# Mutating a nanobody against HypA

The target was hydrogenase maturation factor HypA from a Clostridia bacterium: MHELALAQEMLVILNEEAARHRLKKVTGITLEVGVLANVVPEALSFAFEALTGDTIFEGATLVLHKIPVKAVCQDCGESYTALQIPFFCPQCKSNKASILAGTELHIVNLMGEAHDDY

The starting nanobody, numbered sequentially along its chain, was: QVQLQESGGGLEQPGGSLRLSCATSGVTGSISLLGWYRQAPGKQRELVATFDSRGRIYYADFVEGRFTISRDNAKNTVYLQMNGLRPEDTAVYYCHAFIYDRGTRTFRFYWGQGTQVTVSS

In silico complex, binder last:
């Protein structure tokens, strides 16, 4: 359910981005998804497939890449990265961290067919 | 920096009412979703209610018409009016925002600290 609402709003933005690039058809979407994003990648993919019929995105290949966590330990100040949750400071094993990256979804690329008739 | 600050939680009797508030600040992108989630002990976090980018409202099925989401754009505040409270509504309620920044082509999901709602049995 929650991935469906996210996918609906992401498609609003993706439509705007496709229009800015004058695409009449989108054949590929590349996203980066943070480890700490509130998103299950497989559920997001299913939501996109459900919502893209009869749109310029129909049949588009969706590629999802992981963004690792970047964190600063709040107890000892060590900067570190993590690829999975749960994660802990490698220096002091604290679970208290300031998060610098890994909570976002990024649009890396849209691929498609441009309007040919100007 | 985006900040979400909840208030209004507390202890209530079954059938009672609470109004949750969430003050928002620091938003520089476009808000795609703005609303409320909850997490009961031992359960997964679940969507309660949200506004989308066009102002349309979604409620989870378990709300059953008992809760109303609203907002005051002049105060940058979103509200959840909770009526007909039941013991199963006991949870931490989180304000959430899903925000797009076109300059970085990035969506981010933001959370408040949470406010406890407890409905006695």
């Amino acid at each position: 359910m929650h991935e469906l609402a996210l996918a609906q709003e992401m498609l609003v933005i993706l439509n705007e981005e496709a229009a800015r690039h004058r695409l009449k058809k989108v054949t590929g979407i590349t996203l980066e998804v943070g480890v700490l994003a509130n998103v299950v990648p497989e559920a997001l993919s299913f939501a996109f497939e459900a919502l893209t019929g009869d749109t310029i995105f129909e049949g588009a290949t969706l590629v999802l890449h992981k963004i690792p966590v970047k964190a600063v330990c709040q107890d000892c100040g060590e900067s570190y990265t993590a690829l999975q949750i749960p994660f802990f400071c490698p220096q002091c094993k604290s679970n208290k961290a300031s998060i610098l990256a890994g909570t976002e979804l990024h649009i890396v690329n849209l691929m498609g067919e441009a309007h040919d008739d100007y | 920096q985006v900040q979400l600050q909840e208030s209004g939680g507390g202890l209530e009797q079954p059938g009672g009412s609470l109004r949750l508030s969430c003050a928002t600040s620091g938003v520089t992108g476009s808000i795609s979703l703005l609303g409320w989630y909850r997490q009961a002990p031992g359960k997964q976090r679940e969507l309660v209610a949200t506004f989308d980018s066009r102002g349309r409202i979604y409620y989870a099925d378990f709300v059953e018409g008992r809760f109303t989401i609203s907002r005051d754009n002049a105060k940058n505040t979103v509200y959840l009016q909770m009526n007909g409270l039941r013991p199963e509504d006991t949870a931490v309620y989180y304000c959430h925002a899903f925000i797009y920044d076109r300059g970085t082509r990035t969506f981010r999901f933001y959370w408040g600290q949470g406010t406890q709602v407890t409905v006695s049995s």

All structures and binding effects here are model predictions, not experimental findings.

## CDR3 and CDR2 contacts

Round 1 changed the binder's Thr106 to Gln. This CDR3 threonine lay against target Glu104 and hydrogen-bonded to target His106. The variant was predicted to be less able to bind than the starting design. It could not be placed reliably, so the cause was uncertain, though a longer side chain may suit this target strand poorly.

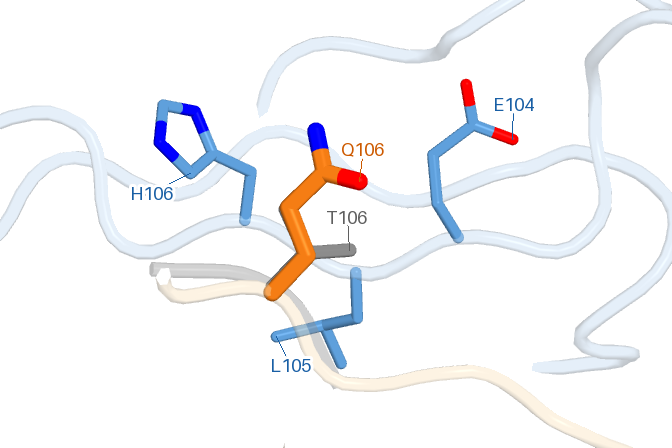
Thr106 to Gln near target Glu104, Leu105 and His106, with the old side chain gray, the new one orange and target residues blue. In every panel, a dashed line is a polar contact in that particular model; the description keeps to bonds found in a majority of the models.

Round 2 changed Asp52 to Glu in CDR2, where the aspartate touched the like-charged target Glu9. In the model, this appeared inconsequential for binding and was not kept. Binder Arg56 gained a salt bridge to Glu9, but the two acids remained neighbors, presumably still repelling each other.

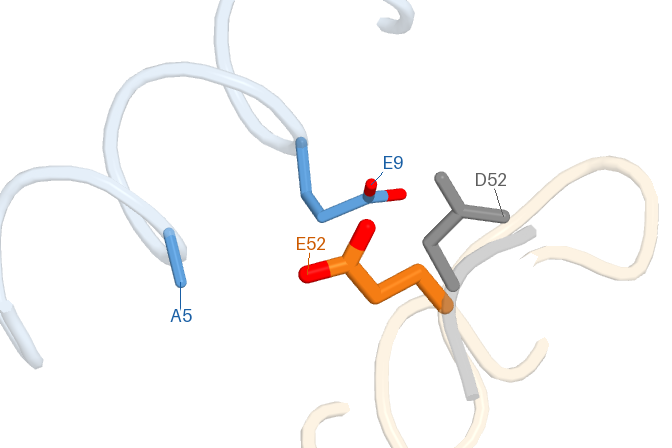
Asp52 to Glu, with target Ala5 and Glu9.

In round 3, Arg102 to Ser removed a CDR3 positive charge resting against target Arg20. The model expected binding to hold, and the starting design remained the current lead. Serine made no lasting contact, so any relief from repulsion may have been offset by lost packing.

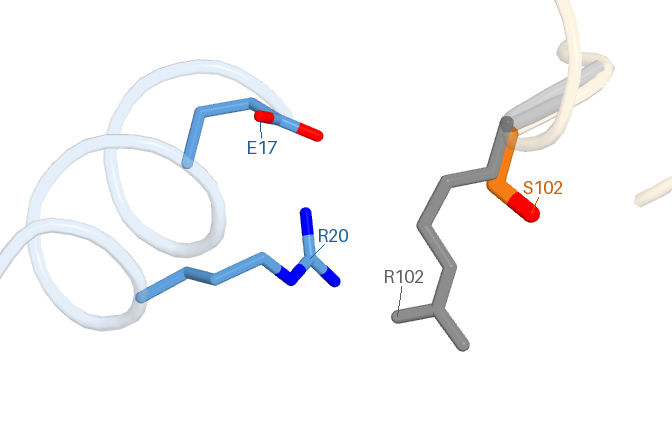
Arg102 to Ser, with target Glu17 and Arg20.

## CDR1 and the target helix

Round 4 changed Ser32 to Tyr at a CDR1 position touching Glu9 on the target helix. Predicted engagement was greatly reduced. No dependable pose emerged; a broad, rigid ring may fit badly here.

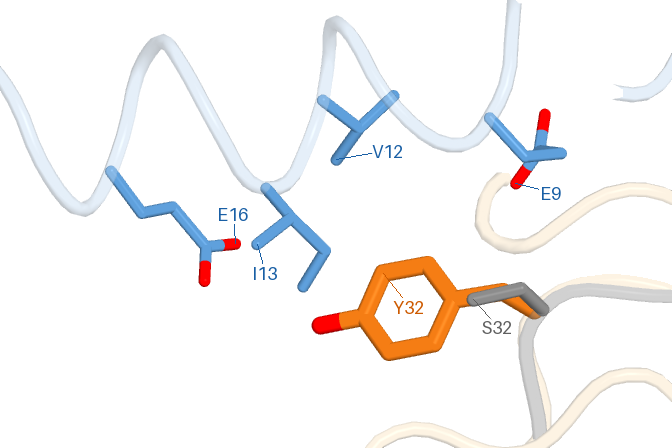
Ser32 to Tyr, with target Glu9, Val12, Ile13 and Glu16.

Round 5 tried Ser32 to Arg at the same contact with target Glu9. With this mutation, modelled binding improved greatly, and the variant became the current lead. Arginine formed a salt bridge with Glu9 and reached target Ile13, while binder Phe98 gained contact with target Leu105. A flexible chain ending in a positive charge probably suited this partly greasy, partly acidic surface.

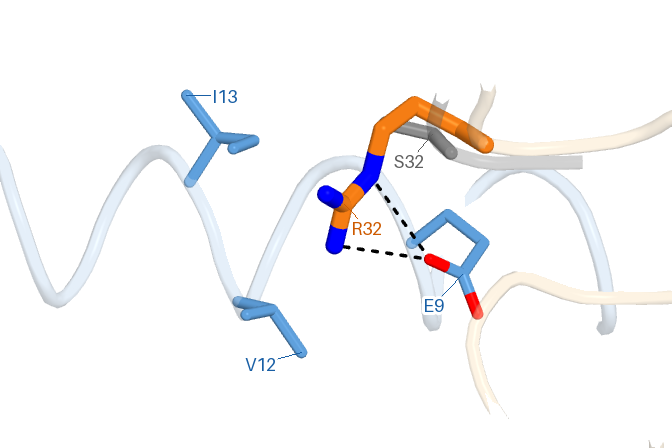
Ser32 to Arg, with target Glu9, Val12 and Ile13.

Round 6 changed Leu33 to Val, shortening a side chain nestled against target Leu6 and Glu9. The variant was predicted to bind less well than the current lead. Valine only grazed Glu9 and seemed too short to reach Leu6.

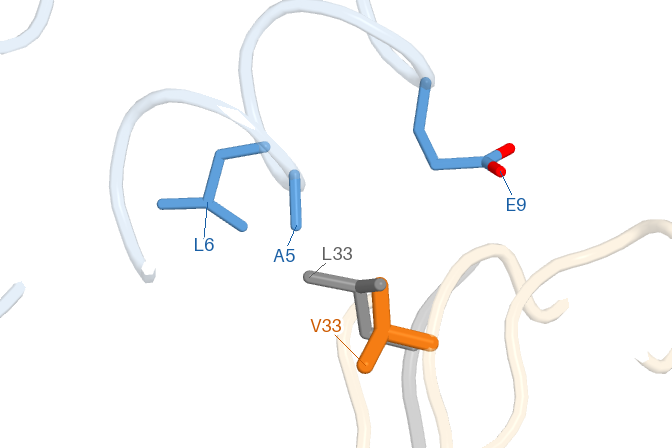
Leu33 to Val, with target Ala5, Leu6 and Glu9.

## CDR3 between helix and strand

Round 7 changed Phe107 to Asn. The binder's ring sat among target Met10, Ile13, Leu105 and Ile107, and its backbone hydrogen-bonded to that of Leu105. The mutation appeared highly detrimental to predicted binding. The pose became unreliable, plausibly because a small polar amide could not fill this hydrophobic site.

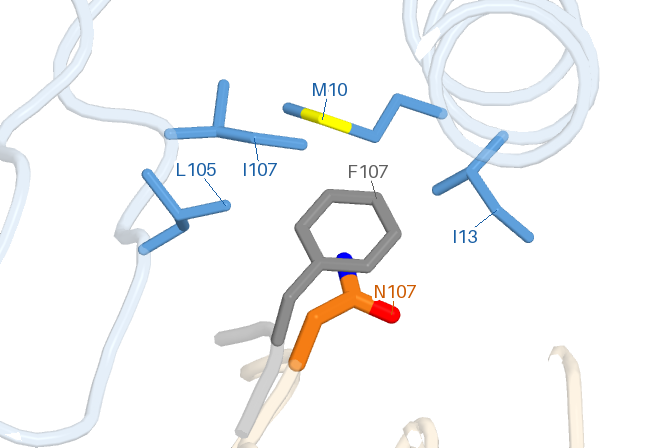
Phe107 to Asn laid onto the earlier design's pose, with target Met10, Ile13, Leu105 and Ile107.

Round 8 changed Tyr100 to His. The tyrosine covered target Ile13 and Ile107 and hydrogen-bonded to target Glu17. The model expected binding to fall. Histidine retained only Ile13, suggesting that its smaller, more polar ring could not span the patch.

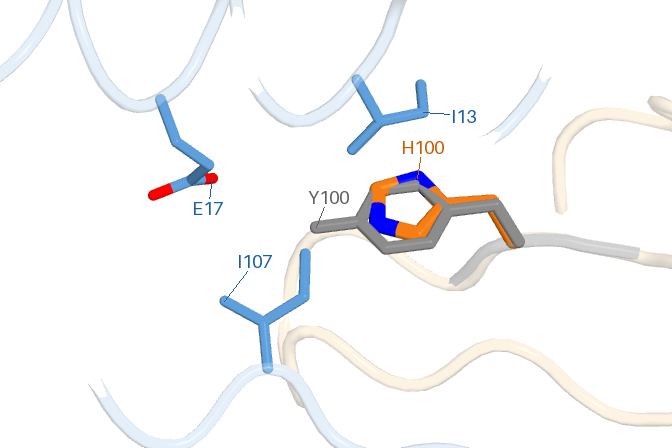
Tyr100 to His, with target Ile13, Glu17 and Ile107.

In round 9, Phe107 to Tyr added a hydroxyl to the ring lying among target Met10, Ile13, Leu105 and Ile107. Computed engagement dropped sharply. Tyrosine kept those contacts, but binder Phe98 lost target Leu105, and binder Tyr100 lost its bond to target Glu17. The hydroxyl may have been costly to bury or may have displaced its neighbors.

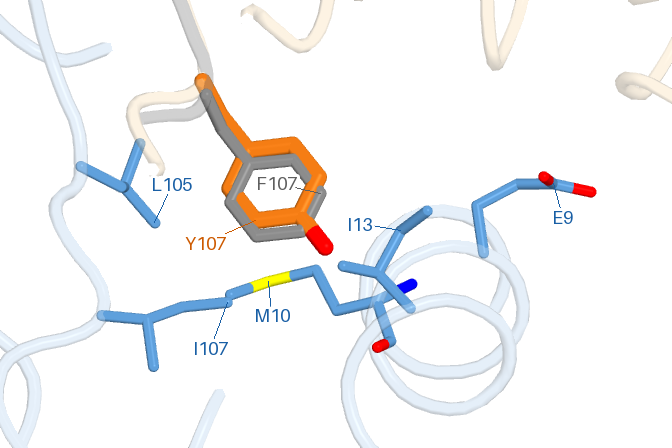
Phe107 to Tyr, with target Glu9, Met10, Ile13, Leu105 and Ile107.

## CDR1 around target Glu9

Round 10 changed Leu33 to Tyr, again at the contact with target Leu6 and Glu9. This weakened modelled binding. Tyrosine touched Leu6 but not Glu9, and binder Asp52 and Phe98 also lost packing. Taken with valine, this suggested that leucine's size and shape both mattered.

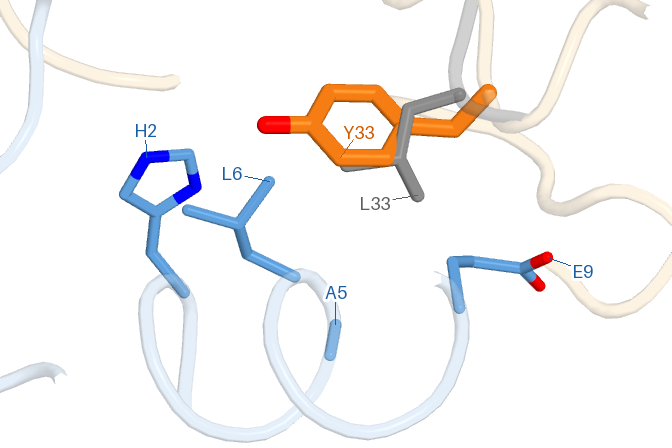
Leu33 to Tyr, with target His2, Ala5, Leu6 and Glu9.

Round 11 changed Arg32 to Asn, replacing the residue that paired with target Glu9 and touched target Ile13. The variant was predicted to be less able to bind. Asparagine still met Glu9 but had neither the salt bridge nor the Ile13 contact, supporting a role for charge and reach.

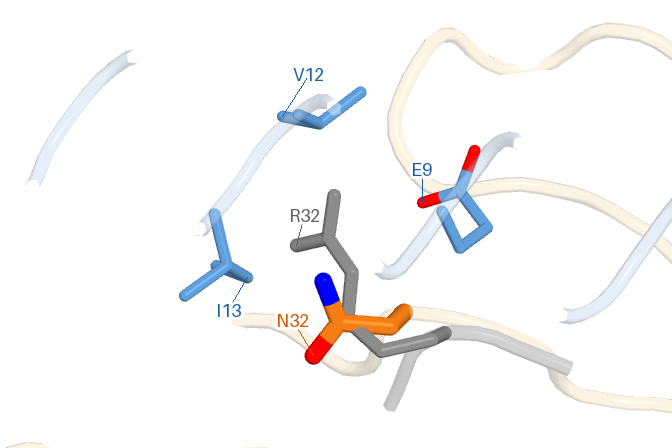
Arg32 to Asn, with target Glu9, Val12 and Ile13.

## CDR3 along the target strand and loops

Round 12 repeated Thr106 to Gln, now alongside Arg32. Threonine still touched target Glu104 and hydrogen-bonded to target His106. The mutation appeared very damaging to computed binding. Glutamine merely leaned on His106, and binder Arg105 lost a backbone hydrogen bond to that residue. New salt bridges, from Arg105 to target Glu17 and binder Arg108 to Glu104, apparently could not compensate.

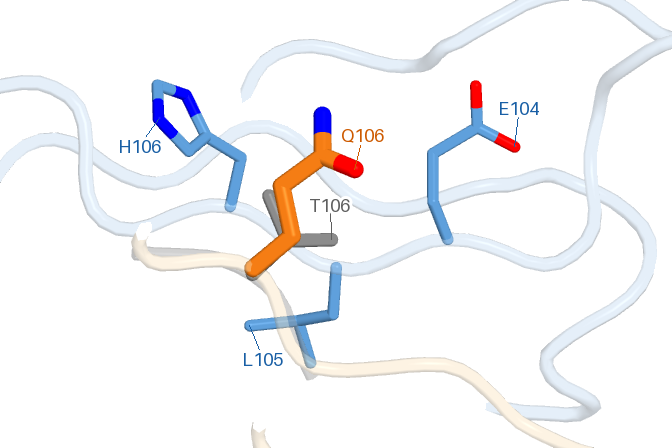
Thr106 to Gln, with target Glu104, Leu105 and His106.

Round 13 tried Thr106 to Ile at the same contacts with target Glu104 and His106. The model expected binding to fall. Isoleucine touched both but had no hydroxyl to bond with His106, and binder Arg105 again lost its backbone bond there. Those losses probably outweighed the added packing.

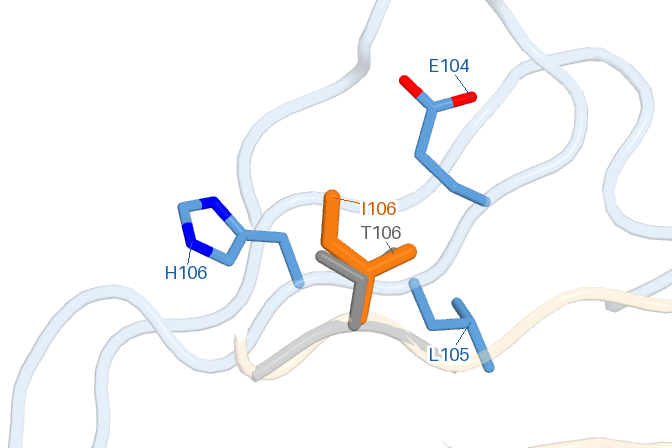
Thr106 to Ile, with target Glu104, Leu105 and His106.

Round 14 changed Arg105 to Pro. The arginine touched target Glu17, while its backbone hydrogen-bonded to target His106 and Ile107. Predicted engagement was reduced. Proline kept both bonds and traded the Glu17 contact for packing against His106. The contacts did not clearly explain the decline, though proline's rigidity may have strained the loop.

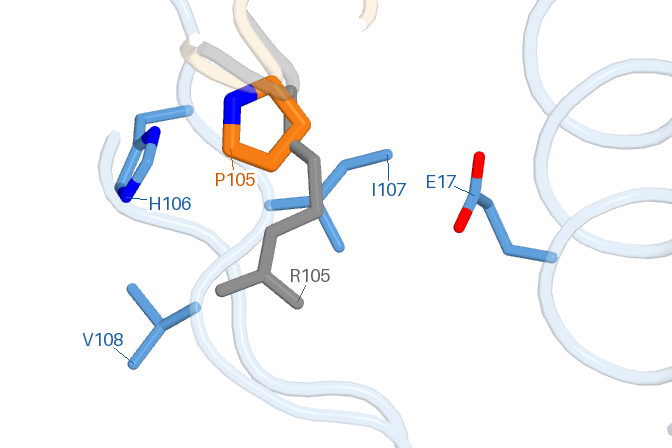
Arg105 to Pro, with target Glu17, His106, Ile107 and Val108.

Round 15 changed Phe109 to Asn, replacing a CDR3 ring that touched target Leu6, Ala37, Val39 and Leu105. Modelled binding improved greatly, and this variant, which also carried Arg32, became the current lead. Asparagine kept Leu6 and hydrogen-bonded to the backbone of Ala37. Binder Arg108 and Trp111 gained hydrogen bonds to target Thr103 and Asn38, respectively, although binder Tyr100 lost its bond to target Glu17. The smaller amide may have let this edge settle against the target's loops.

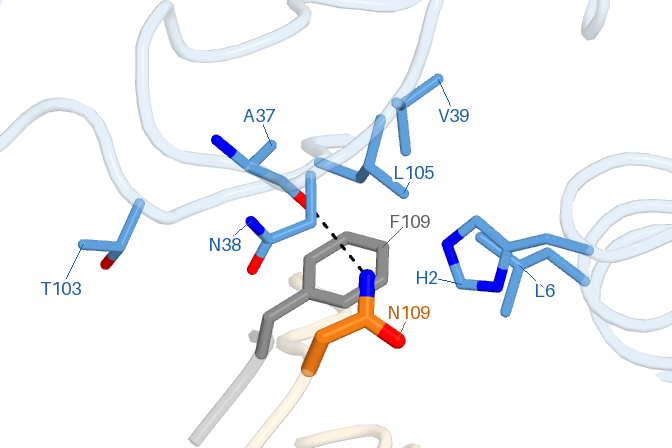
Phe109 to Asn, with target residues including Leu6, Ala37, Asn38, Val39, Thr103 and Leu105.

Round 16 changed Tyr100 to Ser, removing the ring over target Ile13 and Ile107. The variant was predicted to bind less well. Serine made no persistent contact, and binder Thr104 lost its backbone bond to target His106. Since the Glu17 bond was already absent, the ring's hydrophobic coverage probably mattered in itself.

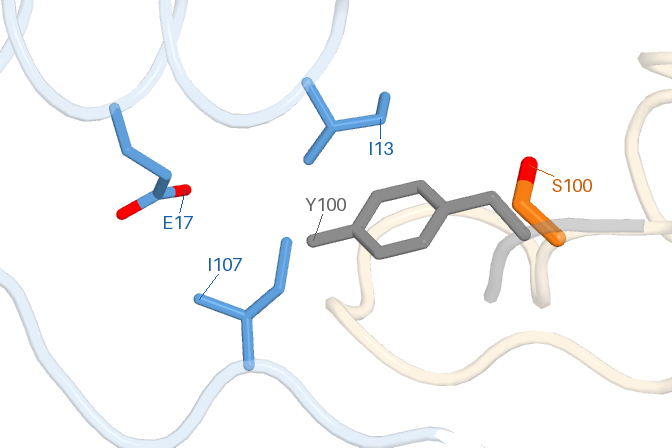
Tyr100 to Ser, with target Ile13, Glu17 and Ile107.

Round 17 changed Arg105 to Tyr. In the current lead, arginine touched target Ile107 and hydrogen-bonded to target His106, Ile107 and Val108. The mutation appeared neutral for predicted binding and was not kept. Tyrosine rested on target Glu17 and retained only the backbone pairing with Ile107, suggesting that arginine's other bonds were replaceable.

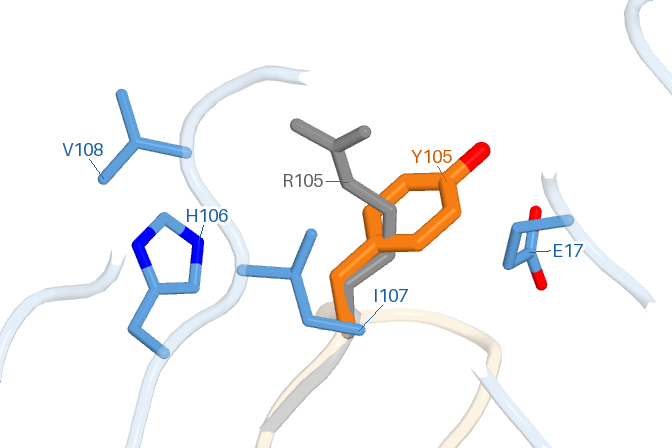
Arg105 to Tyr, with target Glu17, His106, Ile107 and Val108.

In round 18, Phe107 to Asp put a charge where the ring met target Met10, Ile13, Leu105 and Ile107. The model expected binding to fall steeply. It found no trustworthy pose, consistent with the cost of stripping water from a carboxylate in a nonpolar site.

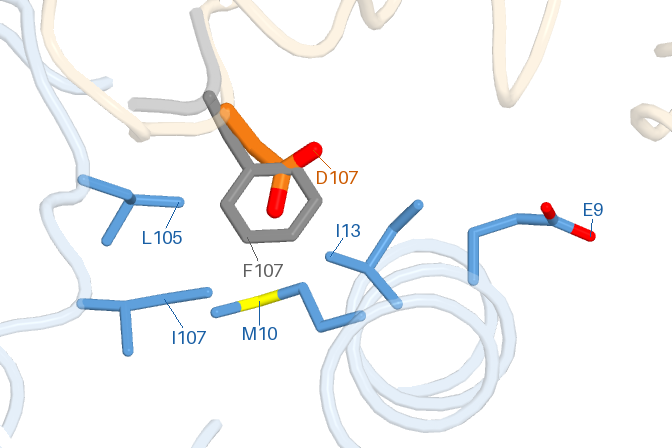
Phe107 to Asp laid onto the earlier design's pose, with target Glu9, Met10, Ile13, Leu105 and Ile107.

Round 19 revisited Thr106 to Ile with Asn109 present, where threonine touched only target Glu104. Computed engagement was comparable to the current lead, which stayed in place. Isoleucine added contact with target His106, while binder Arg105 lost its backbone bond there. Unlike in round 13, threonine had no His106 hydrogen bond to lose, which may explain the milder result.

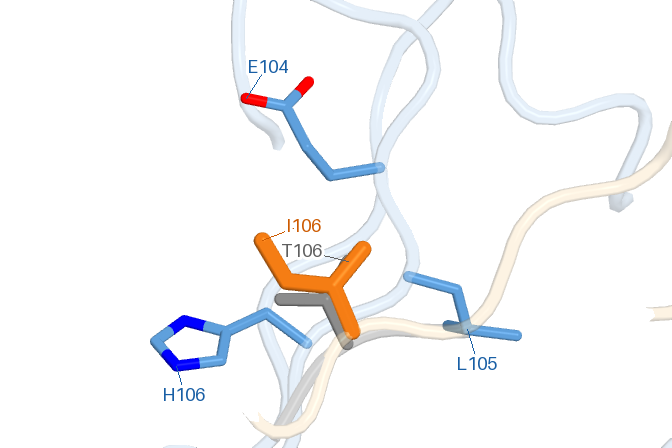
Thr106 to Ile, with target Glu104, Leu105 and His106.

## The resulting interface

The best design carried Ser32 to Arg and Phe109 to Asn, had a confidently modelled interface, and was predicted to bind far better than the start: QVQLQESGGGLEQPGGSLRLSCATSGVTGSIRLLGWYRQAPGKQRELVATFDSRGRIYYADFVEGRFTISRDNAKNTVYLQMNGLRPEDTAVYYCHAFIYDRGTRTFRNYWGQGTQVTVSS

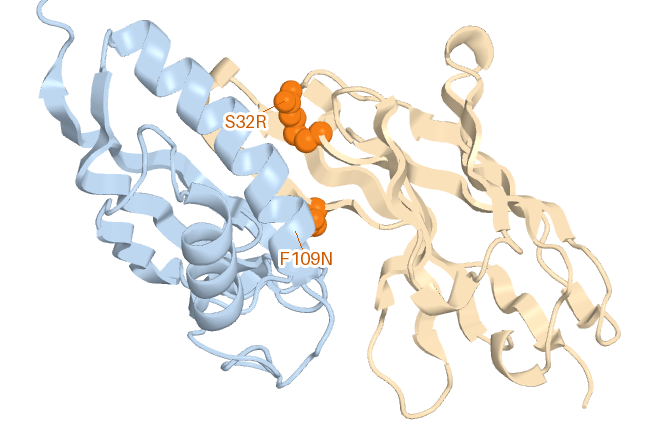
The whole final complex, with the target pale blue, the binder pale orange and the side chains that differ from the start as orange spheres.

The predictions favored a hydrophobic center between the target's helix and strand. Binder Phe107 filled the site formed by target Met10, Ile13, Leu105 and Ile107, and even an added hydroxyl was strongly disfavored. Binder Tyr100 supplied a large ring over target Ile13 and Ile107, while binder Leu33 fitted target Leu6 and Glu9 better than a shorter or bulkier residue.

Around that center, the predictions favored well-placed polar groups: a long positive side chain at binder position 32 for target Glu9, and a small amide at 109 for the backbone of target Ala37. Backbone pairing from binder residues 105 and 107 ran along the target strand, with threonine the most dependable choice between them. The mutations tried at binder positions 52 and 102 made little predicted difference. The choices to avoid were polar or charged residues at binder position 107, smaller residues at 100, tyrosine at 32, glutamine at 106 and proline at 105.